A methionine lay at the middle of the site on this putative pre-16S rRNA nuclease from Candidatus Firestonebacteria, with other hydrophobic side chains beside it and charged ones around the rim. All structures were computed, and calculation, not measurement, decided whether an edit helped binding, hurt it or left it alone.

Target sequence: MSLMGIDYGDKRIGVAITDELTGSAHPLKVIQNAVGIREIKKLAEEYGNVEKFVVGMPYNLKSEVAFKAKQVLLWIDKLKKEVNIPVETWDERFSTSEAKDILINADVSRKKRKEVIDKMAACIILQSYVDAQKSGKKGF

Starting minibinder, 83 residues: NESEEELIRILNEFELEARFLFRQIRRTIKLLRRYIRAFRRGDRRAGRNAIRVIRVIKKFFMELEEVYEVHGEDAEEELRRIQ

Predicted complex (target, then binder):
């Protein structure tokens, strides 16, 4: 079973997937937001073994909700209506400072670099989620 | 100038992405060593798993190559504009 990571953007959505054996996150694809939910359903069906979507959430250090976070939550509600696969959010603040720097650079990069950066950002978000699950802070 | 700022941005993007991918490669090699040790201890399935892990390492190198190609072309273009 694999996890699918999603980096939501207004125009483009970065997608990553975990390897079933190693659990490592890999960049998969960049898709257009306008058809994002349809394409994500298609990818999940083609892959066949996706157990959960992990969607990165932007959080403001001084507030719990920002304008972009509201857009992401609305999009997640639409996704949940279209898929029977659990959707979990992951706070991007738990990513390394490297992940934050990559996300900032993606906003100003040229088109070809943007696509690589977008799917790498999804990959980094997904890997940080995987790493947090392995460290398991709960006793039982 | 604008070309110098853009070149610095491209180089920083490459450095960040490459550093992440090299870290992933290192941790995957550690996993490979664990499967090799298990195979030496008689776990025959560990040999098949080791081969699968090698394919994952190859996939990381392919990802790194893509990062290099895209950033390298843009960096060379910006460097020419500075000269």
């Amino acid at each position: 079973m694999s996890l699918m990571g999603i980096d939501y953007g207004d125009k483009r959505i970065g997608v990553a997937i975990t390897d079933e054996l190693t659990g490592s996150a890999h960049p998969l694809k960049v898709i257009q937001n306008a058809v994002g939910i349809r394409e994500i359903k298609k990818l999940a069906e083609e892959y066949g073994n996706v157990e959960k979507f992990v969607v990165g959430m932007p959080y403001n250090l001084k507030s719990e909700v920002a304008f972009k976070a509201k857009q992401v939550l609305l999009w997640i509600d639409k996704l949940k209506k279209e898929v029977n696969i659990p959707v979990e959010t992951w706070d991007e603040r738990f990513s390394t400072s490297e992940a934050k720097d990559i996300l900032i650079n993606a906003d100003v990069s040229r088109k070809k670099r943007k696509e690589v950066i977008d799917k790498m950002a999804a990959c980094i978000i997904l890997q940080s989620y995987v790493d947090a699950q392995k460290s398991g802070k709960k006793g039982f | 100038n604008e070309s110098e700022e853009e070149l610095i941005r491209i180089l920083n993007e490459f450095e960040l992405e490459a550093r992440f991918l090299f870290r992933q490669i290192r941790r995957t090699i550690k996993l490979l060593r664990r499967y090799i040790r298990a195979f030496r201890r008689g776990d025959r399935r560990a040999g098949r798993n080791a081969i699968r892990v090698i394919r994952v390492i190859k996939k990381f190198f392919m990802e790194l190559e893509e990062v290099y190609e895209v950033h390298g072309e843009d960096a060379e273009e910006e460097l020419r504009r500075i000269q």

That methionine, target M120, met F20 and L21 on the binder's first helix. The second helix ran from target L21 and T22, past H26, to target R110 and R113, where acidic binder residues gathered. Each step edited the incumbent, the best design so far. Edits and the residues they replaced always belong to the binder.

Step 1 combined R19K, R23L, L31I and E63S. Both arginines had formed salt bridges with target E98, L31 had touched target T22, and E63 had hydrogen-bonded to target H26 beside P27. Computed binding stayed about level, and the starting design was retained. K19 and I31 preserved their predecessors' partners, while L23 and S63 gave up the polar contacts, which were perhaps dispensable or offset by gains elsewhere.

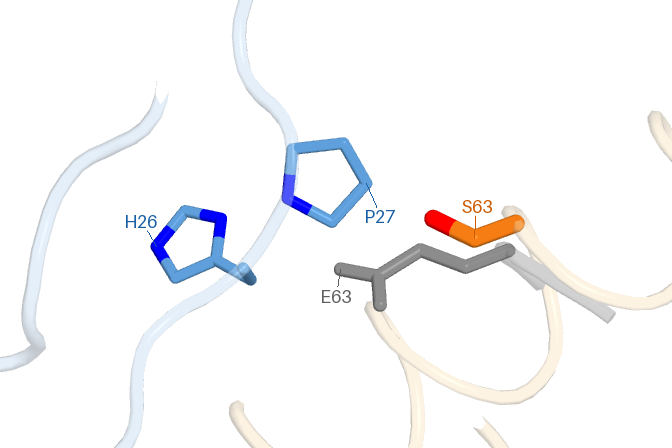
E63S near target H26 and P27, with the old side chain gray, the new one orange and target residues blue. Dashes in these pictures mark polar contacts in a single prediction; a bond that most other predictions lack is treated as absent in the text.

Step 2 made E17F, L21F and R33D in the first helix. E17 had rested against target I102 and binder L21 against target M120, while R33 had no regular partner. The variant ranked better and became the incumbent. F17 reached target L103, I117, M120 and I124, F21 stayed on M120, and D33 remained free. Replacing a carboxylate with an aromatic ring probably suited this hydrophobic patch, although no edit was tested alone.

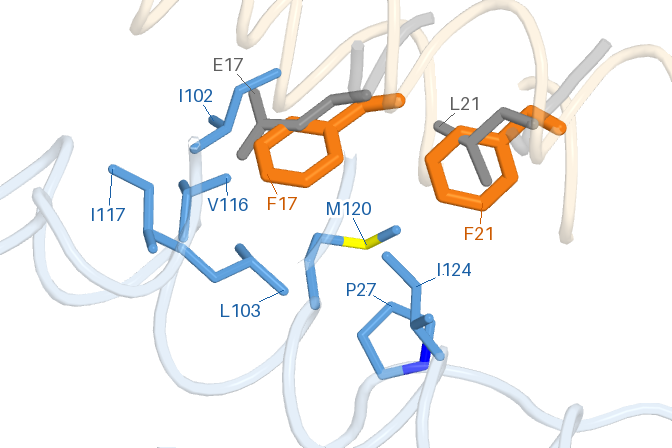
E17F and L21F among target I102, L103, I117, M120 and I124.

Step 3 tried E13M, F20W, Q24K and R27Y. E13 and R27 had paired with target R113 and D131 respectively, F20 had covered target M120, C123, I124 and Q127, and Q24 had hydrogen-bonded to that glutamine. The set was predicted to weaken binding and was dropped. The binder shifted, and M13 and Y27 lost touch with the target, though K24 took over the bridge to D131. The larger W20 or the lost pairing with target R113 may have unsettled the fit.

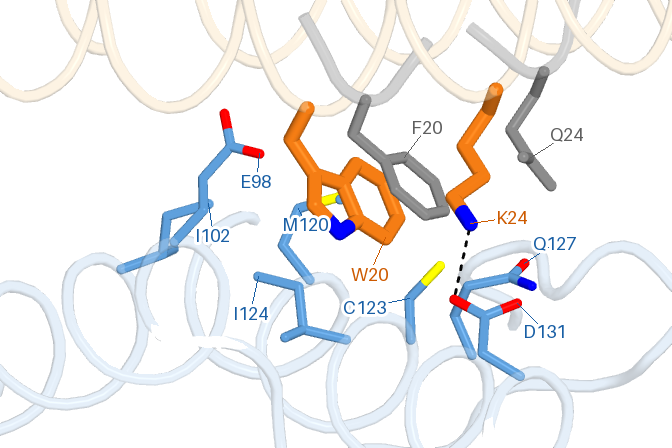
F20W and Q24K beside target E98, M120, I124, Q127 and D131.

Step 4 introduced E2D, R26G and G47A, all at positions without lasting target contact. The predicted effect was neutral, so the incumbent stood. The new residues also stayed clear of the target, which probably explained the indifference.

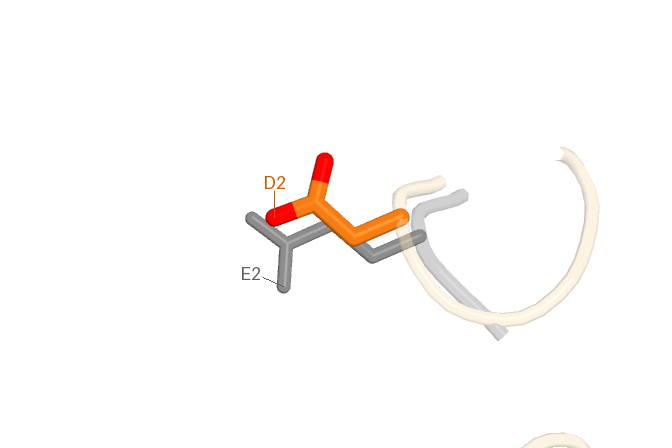
E2D, with no target residue close enough to be drawn.

Step 5 brought together E6L, L31F, V53E and V56K. E6 had paired with target R113, L31 had met target T22, V56 had lain against target D19 and T22, and V53 had grazed target L21 and T22. Computed binding went down sharply, and the edits were discarded. The complex could not be modelled reliably, so contacts offered no explanation. Added bulk and charge beside the target's L21 loop were possible causes.

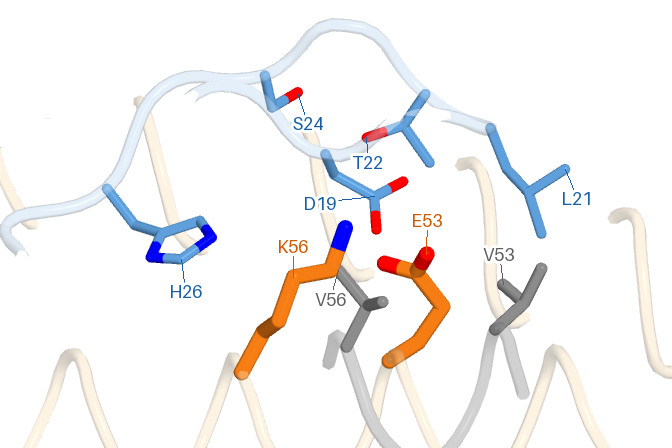
V56K and V53E near target D19, L21, T22, S24 and H26.

Step 6 tested F17L, L31V, H71D and D74Y. F17 had filled the hydrophobic patch, L31 had touched target T22, H71 had leaned on target R113, and D74 had bridged to target R110 and R113. This design ranked worse and was set aside. L17 reached only target M120, V31 and D71 largely withdrew, and Y74 lay against target K112 and R113 without salt bridges. Thinner packing and lost charge pairing could both have contributed.

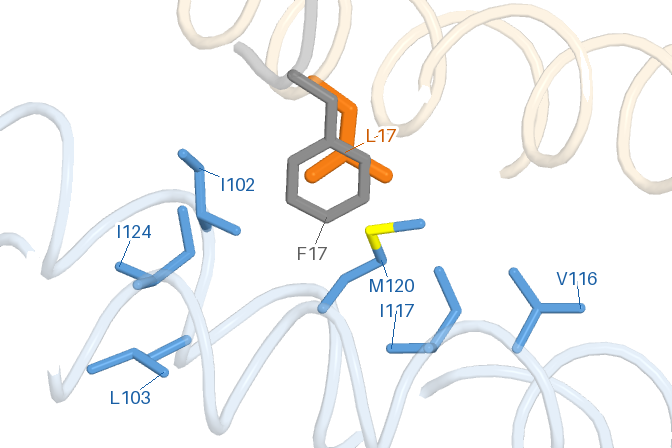
F17L facing target L103, I117, M120 and I124.

Step 7 applied F17G, Q24A and R52Y. F17 had spanned target L103, I117, M120 and I124, Q24 had hydrogen-bonded to target Q127, and R52 had rested on target L21. The predicted effect was strongly negative, leaving the incumbent in place. No dependable arrangement emerged from which to read contacts. Glycine, which offers no side chain and favors helices poorly, was a plausible culprit.

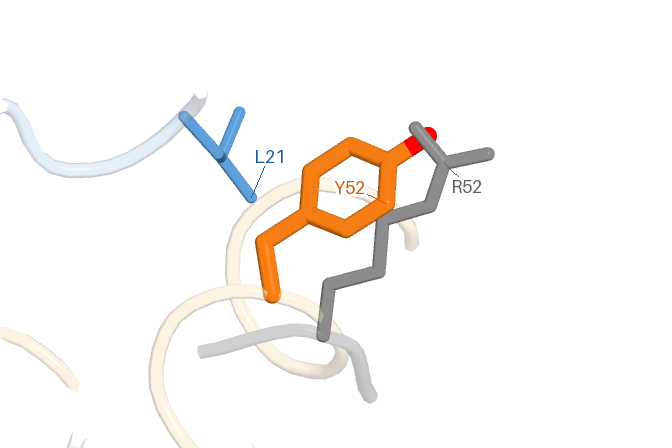
R52Y near target L21, with the variant laid onto the earlier design's pose.

Step 8 made E13Y, L31N, V56T and V70Q. E13 had touched target I102 and I117 while pairing with R113, L31 and V56 had shared target T22, and V70 had met target K112, R113 and V116. The variant ranked far worse and was rejected. In a shifted pose, Y13 hydrogen-bonded to the backbone of target N105 and T56 to target D19, while Q70 nearly left the surface. The new hydrogen bonds apparently could not repay the lost packing and salt bridge.

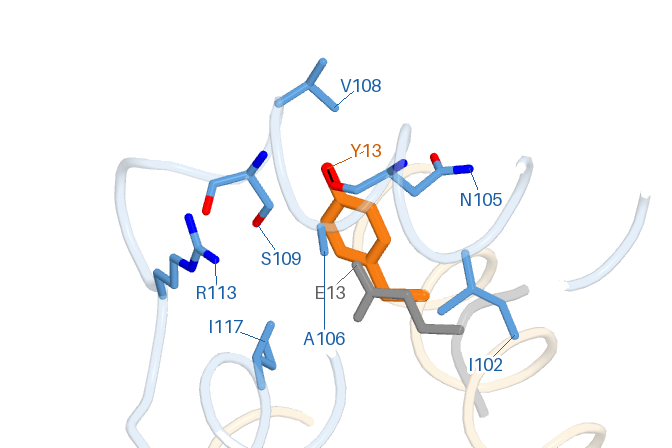
E13Y with target I102, N105, R113 and I117.

Step 9 changed the central aromatics through F17L, F20L and F21Y. All had touched target M120, with F17 extending to target L103 and I117, and F20 to target C123 and Q127. The edits were predicted to diminish binding and were not kept. Both leucines held M120 and picked up target I102 but lost those outer partners, while Y21 added target P27. The smaller side chains probably covered the patch less fully.

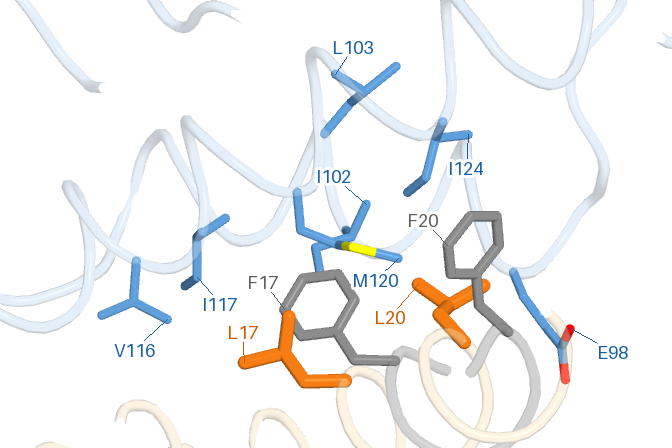
F20L and F17L against target I102, L103, I117, M120 and I124.

Step 10 combined I10Y, F21V, E63L and E66D. I10 had rested on target R113 and F21 on target M120, while E63 had hydrogen-bonded to target H26 and E66 had engaged target V116 and K119. Computed binding went down steeply, so the incumbent remained. Y10 and D66 found no stable partner, V21 only brushed M120, and L63 lay on target P27 and M120. Aspartate kept the charge but seemingly lacked the reach, one of several possible costs.

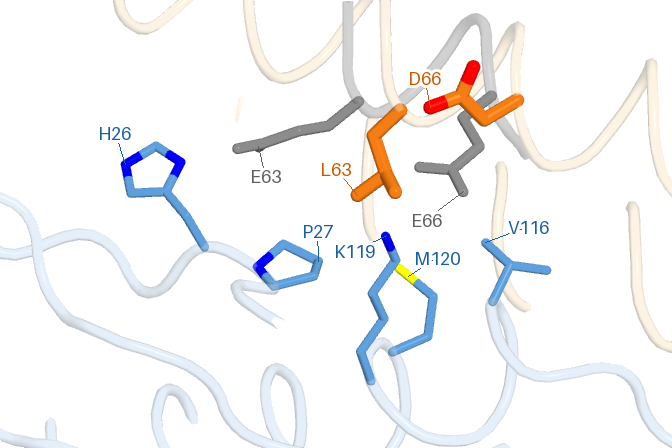
E63L and E66D near target H26, P27, V116, K119 and M120.

Step 11 tried L16F, F17L, T28N and R52H. L16 had touched target A99 and I102, F17 had occupied the hydrophobic patch, T28 had been free, and R52 had met target L21. The combination was predicted to strengthen binding and became the incumbent. F16 spread over target E98, A99, I102, L103 and I124, and L17 held target L103 and M120. N28 and H52 hydrogen-bonded to target S24 and D19 respectively. Since F17L had also appeared in losing sets, the neighboring ring may have compensated for it here, though the hydrogen bonds could have mattered too.

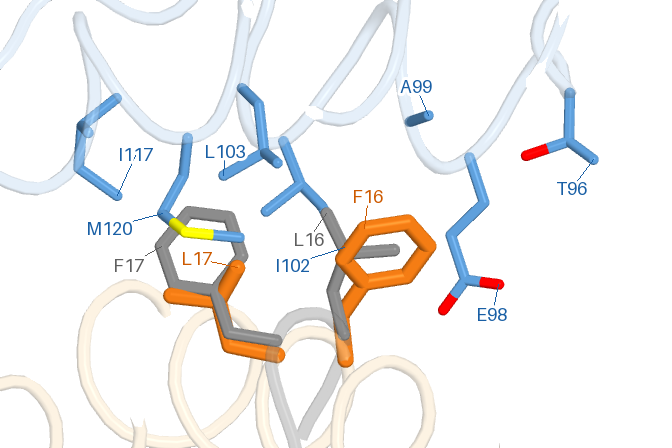
L16F and F17L among target E98, A99, I102, L103 and M120.

Step 12 introduced R27G, E66P and E77K. R27 and E66 had formed salt bridges with target D131 and K119 respectively, and E77 had lain against target R110. The result ranked worse and was dropped. Both bridges vanished, and K77 put a positive charge near that arginine. Poorer electrostatics was a likely reason, perhaps compounded by placing glycine and proline within helices.

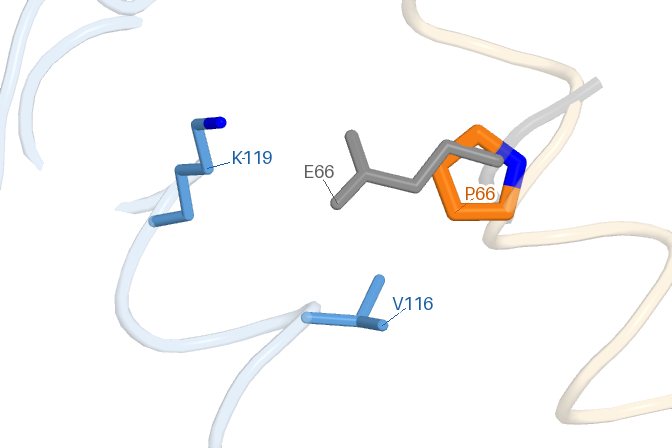
E66P beside target V116 and K119.

Step 13 applied I10V, K30R, A38R and M62D. Of the old residues, only I10 had a consistent partner, target R113. Computed binding was essentially unchanged, and the edits were not adopted. V10 still reached the arginine and the others stayed off the interface, suggesting that a smaller branched side chain sufficed at position 10.

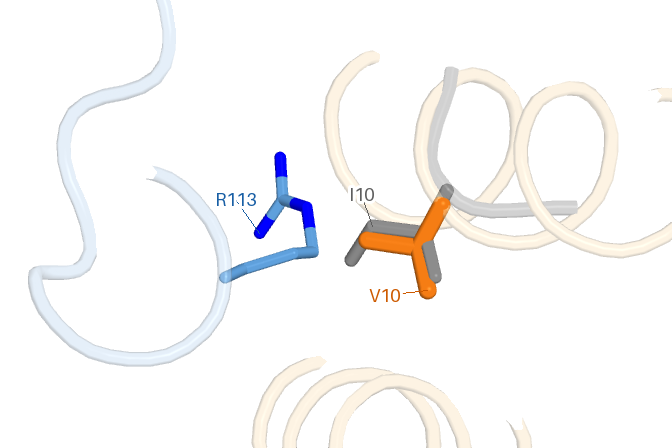
I10V next to target R113.

Step 14 tested E13Q, D43S, H52R and F60H. E13 had paired with target R113, D43 had sat free in a loop, H52 had hydrogen-bonded to target D19, and F60 had covered target S24 and H26. The variant ranked alongside the incumbent without replacing it. Q13 hydrogen-bonded to R113 and lay against target I102, L103 and I117, while R52 lost D19 and H60 kept H26. Glutamine's similar shape and polarity probably let it stand in for glutamate.

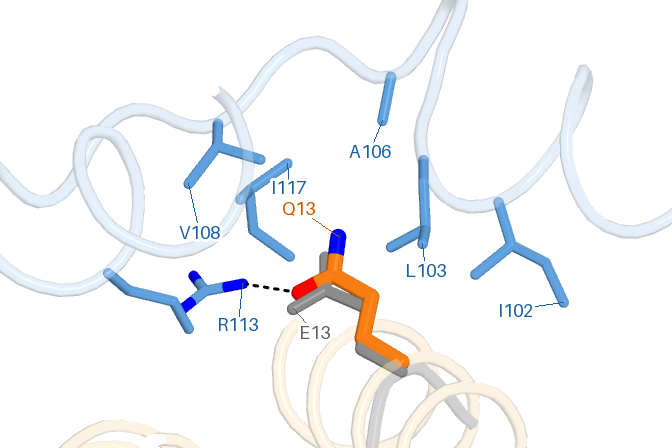
E13Q with target I102, L103, R113 and I117.

Step 15 made H52K, F60H and E63A in the second helix. H52 had engaged target D19 and L21, F60 target S24 and H26, and E63 target H26 and P27. Predicted binding held roughly steady, and the incumbent stayed. K52 kept target L21, H60 hydrogen-bonded to the backbone of target A25, and A63 touched target P27 and M120. The hydrogen bonds to D19 and H26 thus appeared replaceable.

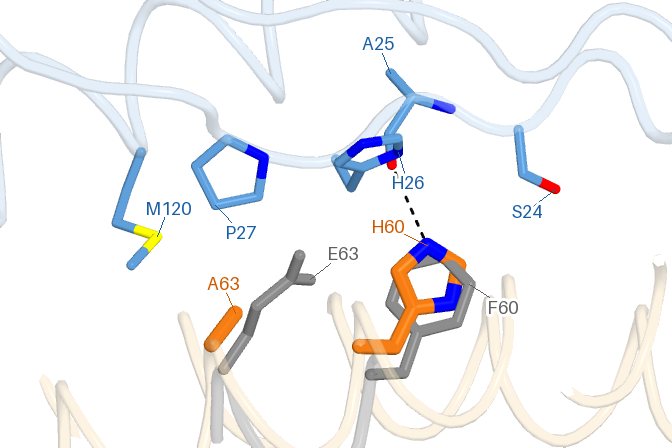
F60H and E63A near target S24, A25, H26, P27 and M120.

Step 16 combined F20M, N28G, E63K and D74P. F20 had covered target M120, C123, I124 and Q127, N28 and E63 had hydrogen-bonded to target S24 and H26 respectively, and D74 had bridged to target R110 and R113. The set was predicted to diminish binding greatly and was discarded. M20 retained only I124, K63 touched only target P27, and G28 and P74 disengaged. Lost packing, lost polar contacts and helix disruption were all credible causes.

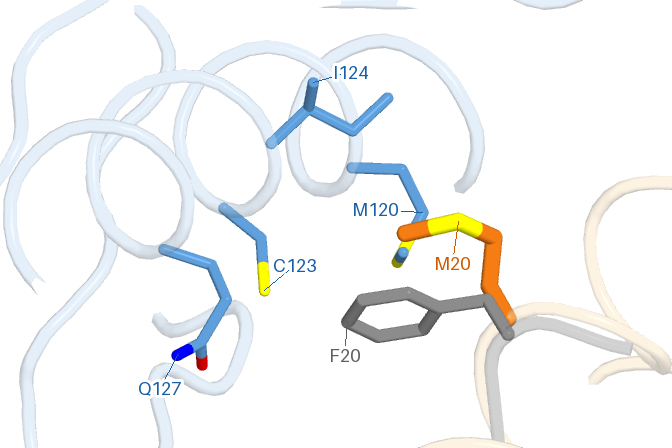
F20M facing target M120, C123, I124 and Q127.

Step 17 tried E6M, E13I, V53F and F60Q. Both glutamates had paired with target R113, V53 had skimmed target L21 and T22, and F60 had lain on target S24 and H26. The design ranked far worse and was not kept. F53 settled against the target loop and Q60 kept H26, but M6 only grazed target D107 and I13 lay on target I102 and A106. Depriving R113 of these polar partners may have outweighed the added packing.

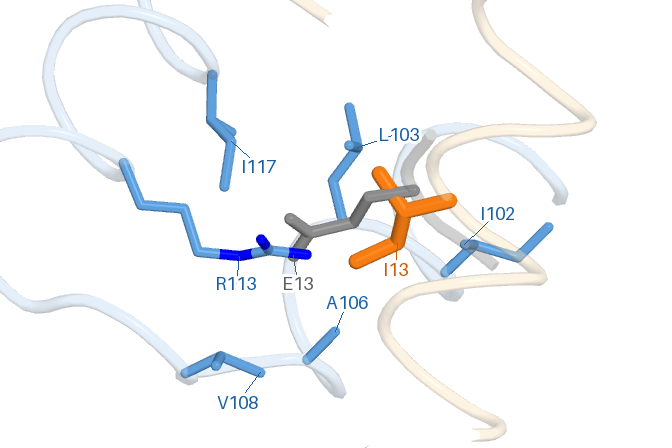
E13I among target I102, A106, R113 and I117.

Step 18 introduced F16L, F21P, E63V and D74S. F16 had stretched from target E98 to L103 and I124, F21 had met target M120, E63 had hydrogen-bonded to target H26, and D74 had paired with target R110 and R113. The predicted effect was negative, and the incumbent held. L16 touched only target D101 and V63 only target P27, while P21 and S74 made glancing contact. The missing rings and salt bridges probably contributed, as might a proline within the helix.

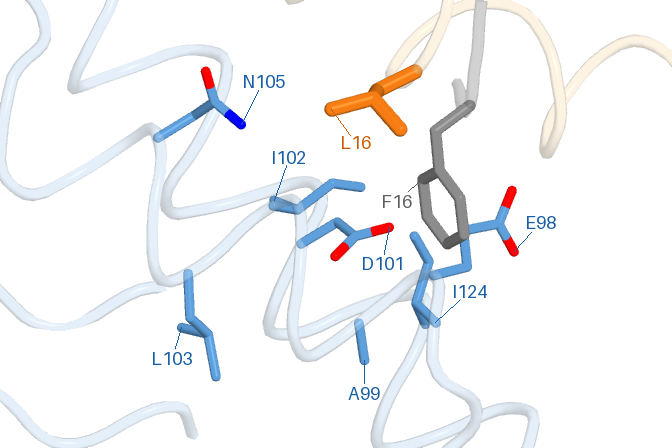
F16L near target E98, A99, D101, I102, L103 and I124.

The best design overall came from step 11. It differed from the start by L16F, E17L, L21F, T28N, R33D and R52H, ranked far better, and had a confidently predicted interface.

Final sequence: NESEEELIRILNEFEFLARFFFRQIRRNIKLLDRYIRAFRRGDRRAGRNAIHVIRVIKKFFMELEEVYEVHGEDAEEELRRIQ

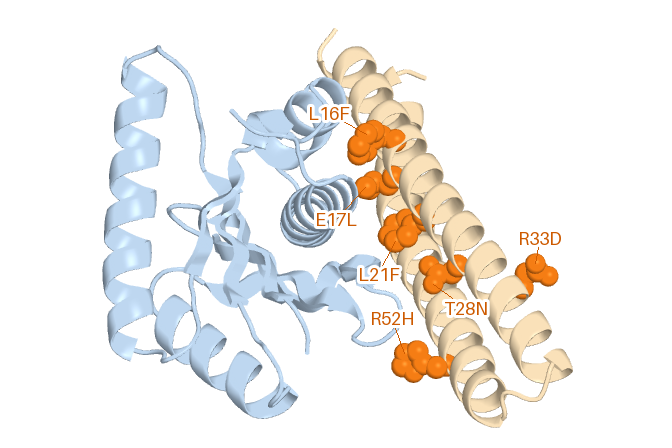
The whole final complex, with the target pale blue, the binder pale orange and side chains that differ from the start as orange spheres.

The predictions favored a hydrophobic first-helix face over target I102, L103, M120 and I124, with phenylalanine at binder positions 16, 20 and 21 and leucine at 17. That leucine appeared in an improved design only alongside F16. Toward target R110, R113 and K119, they favored acidic residues at binder positions 6, 66 and 74, glutamate or glutamine at 13, and compact nonpolar side chains at 10 and 70. Near target T22, the better designs kept aliphatic residues at binder positions 31 and 56, and the best added a hydrogen bond from N28 to target S24. Binder positions 52, 60 and 63 tolerated some substitutions.

The predictions disfavored sets that stripped bulk from the hydrophobic center, replaced binder E13 with a hydrophobic or aromatic residue, shortened E66, removed the charge of D74, put proline in a helix, or charged binder positions 53 and 56. Because every step bundled several edits, these preferences remained inferences from combinations.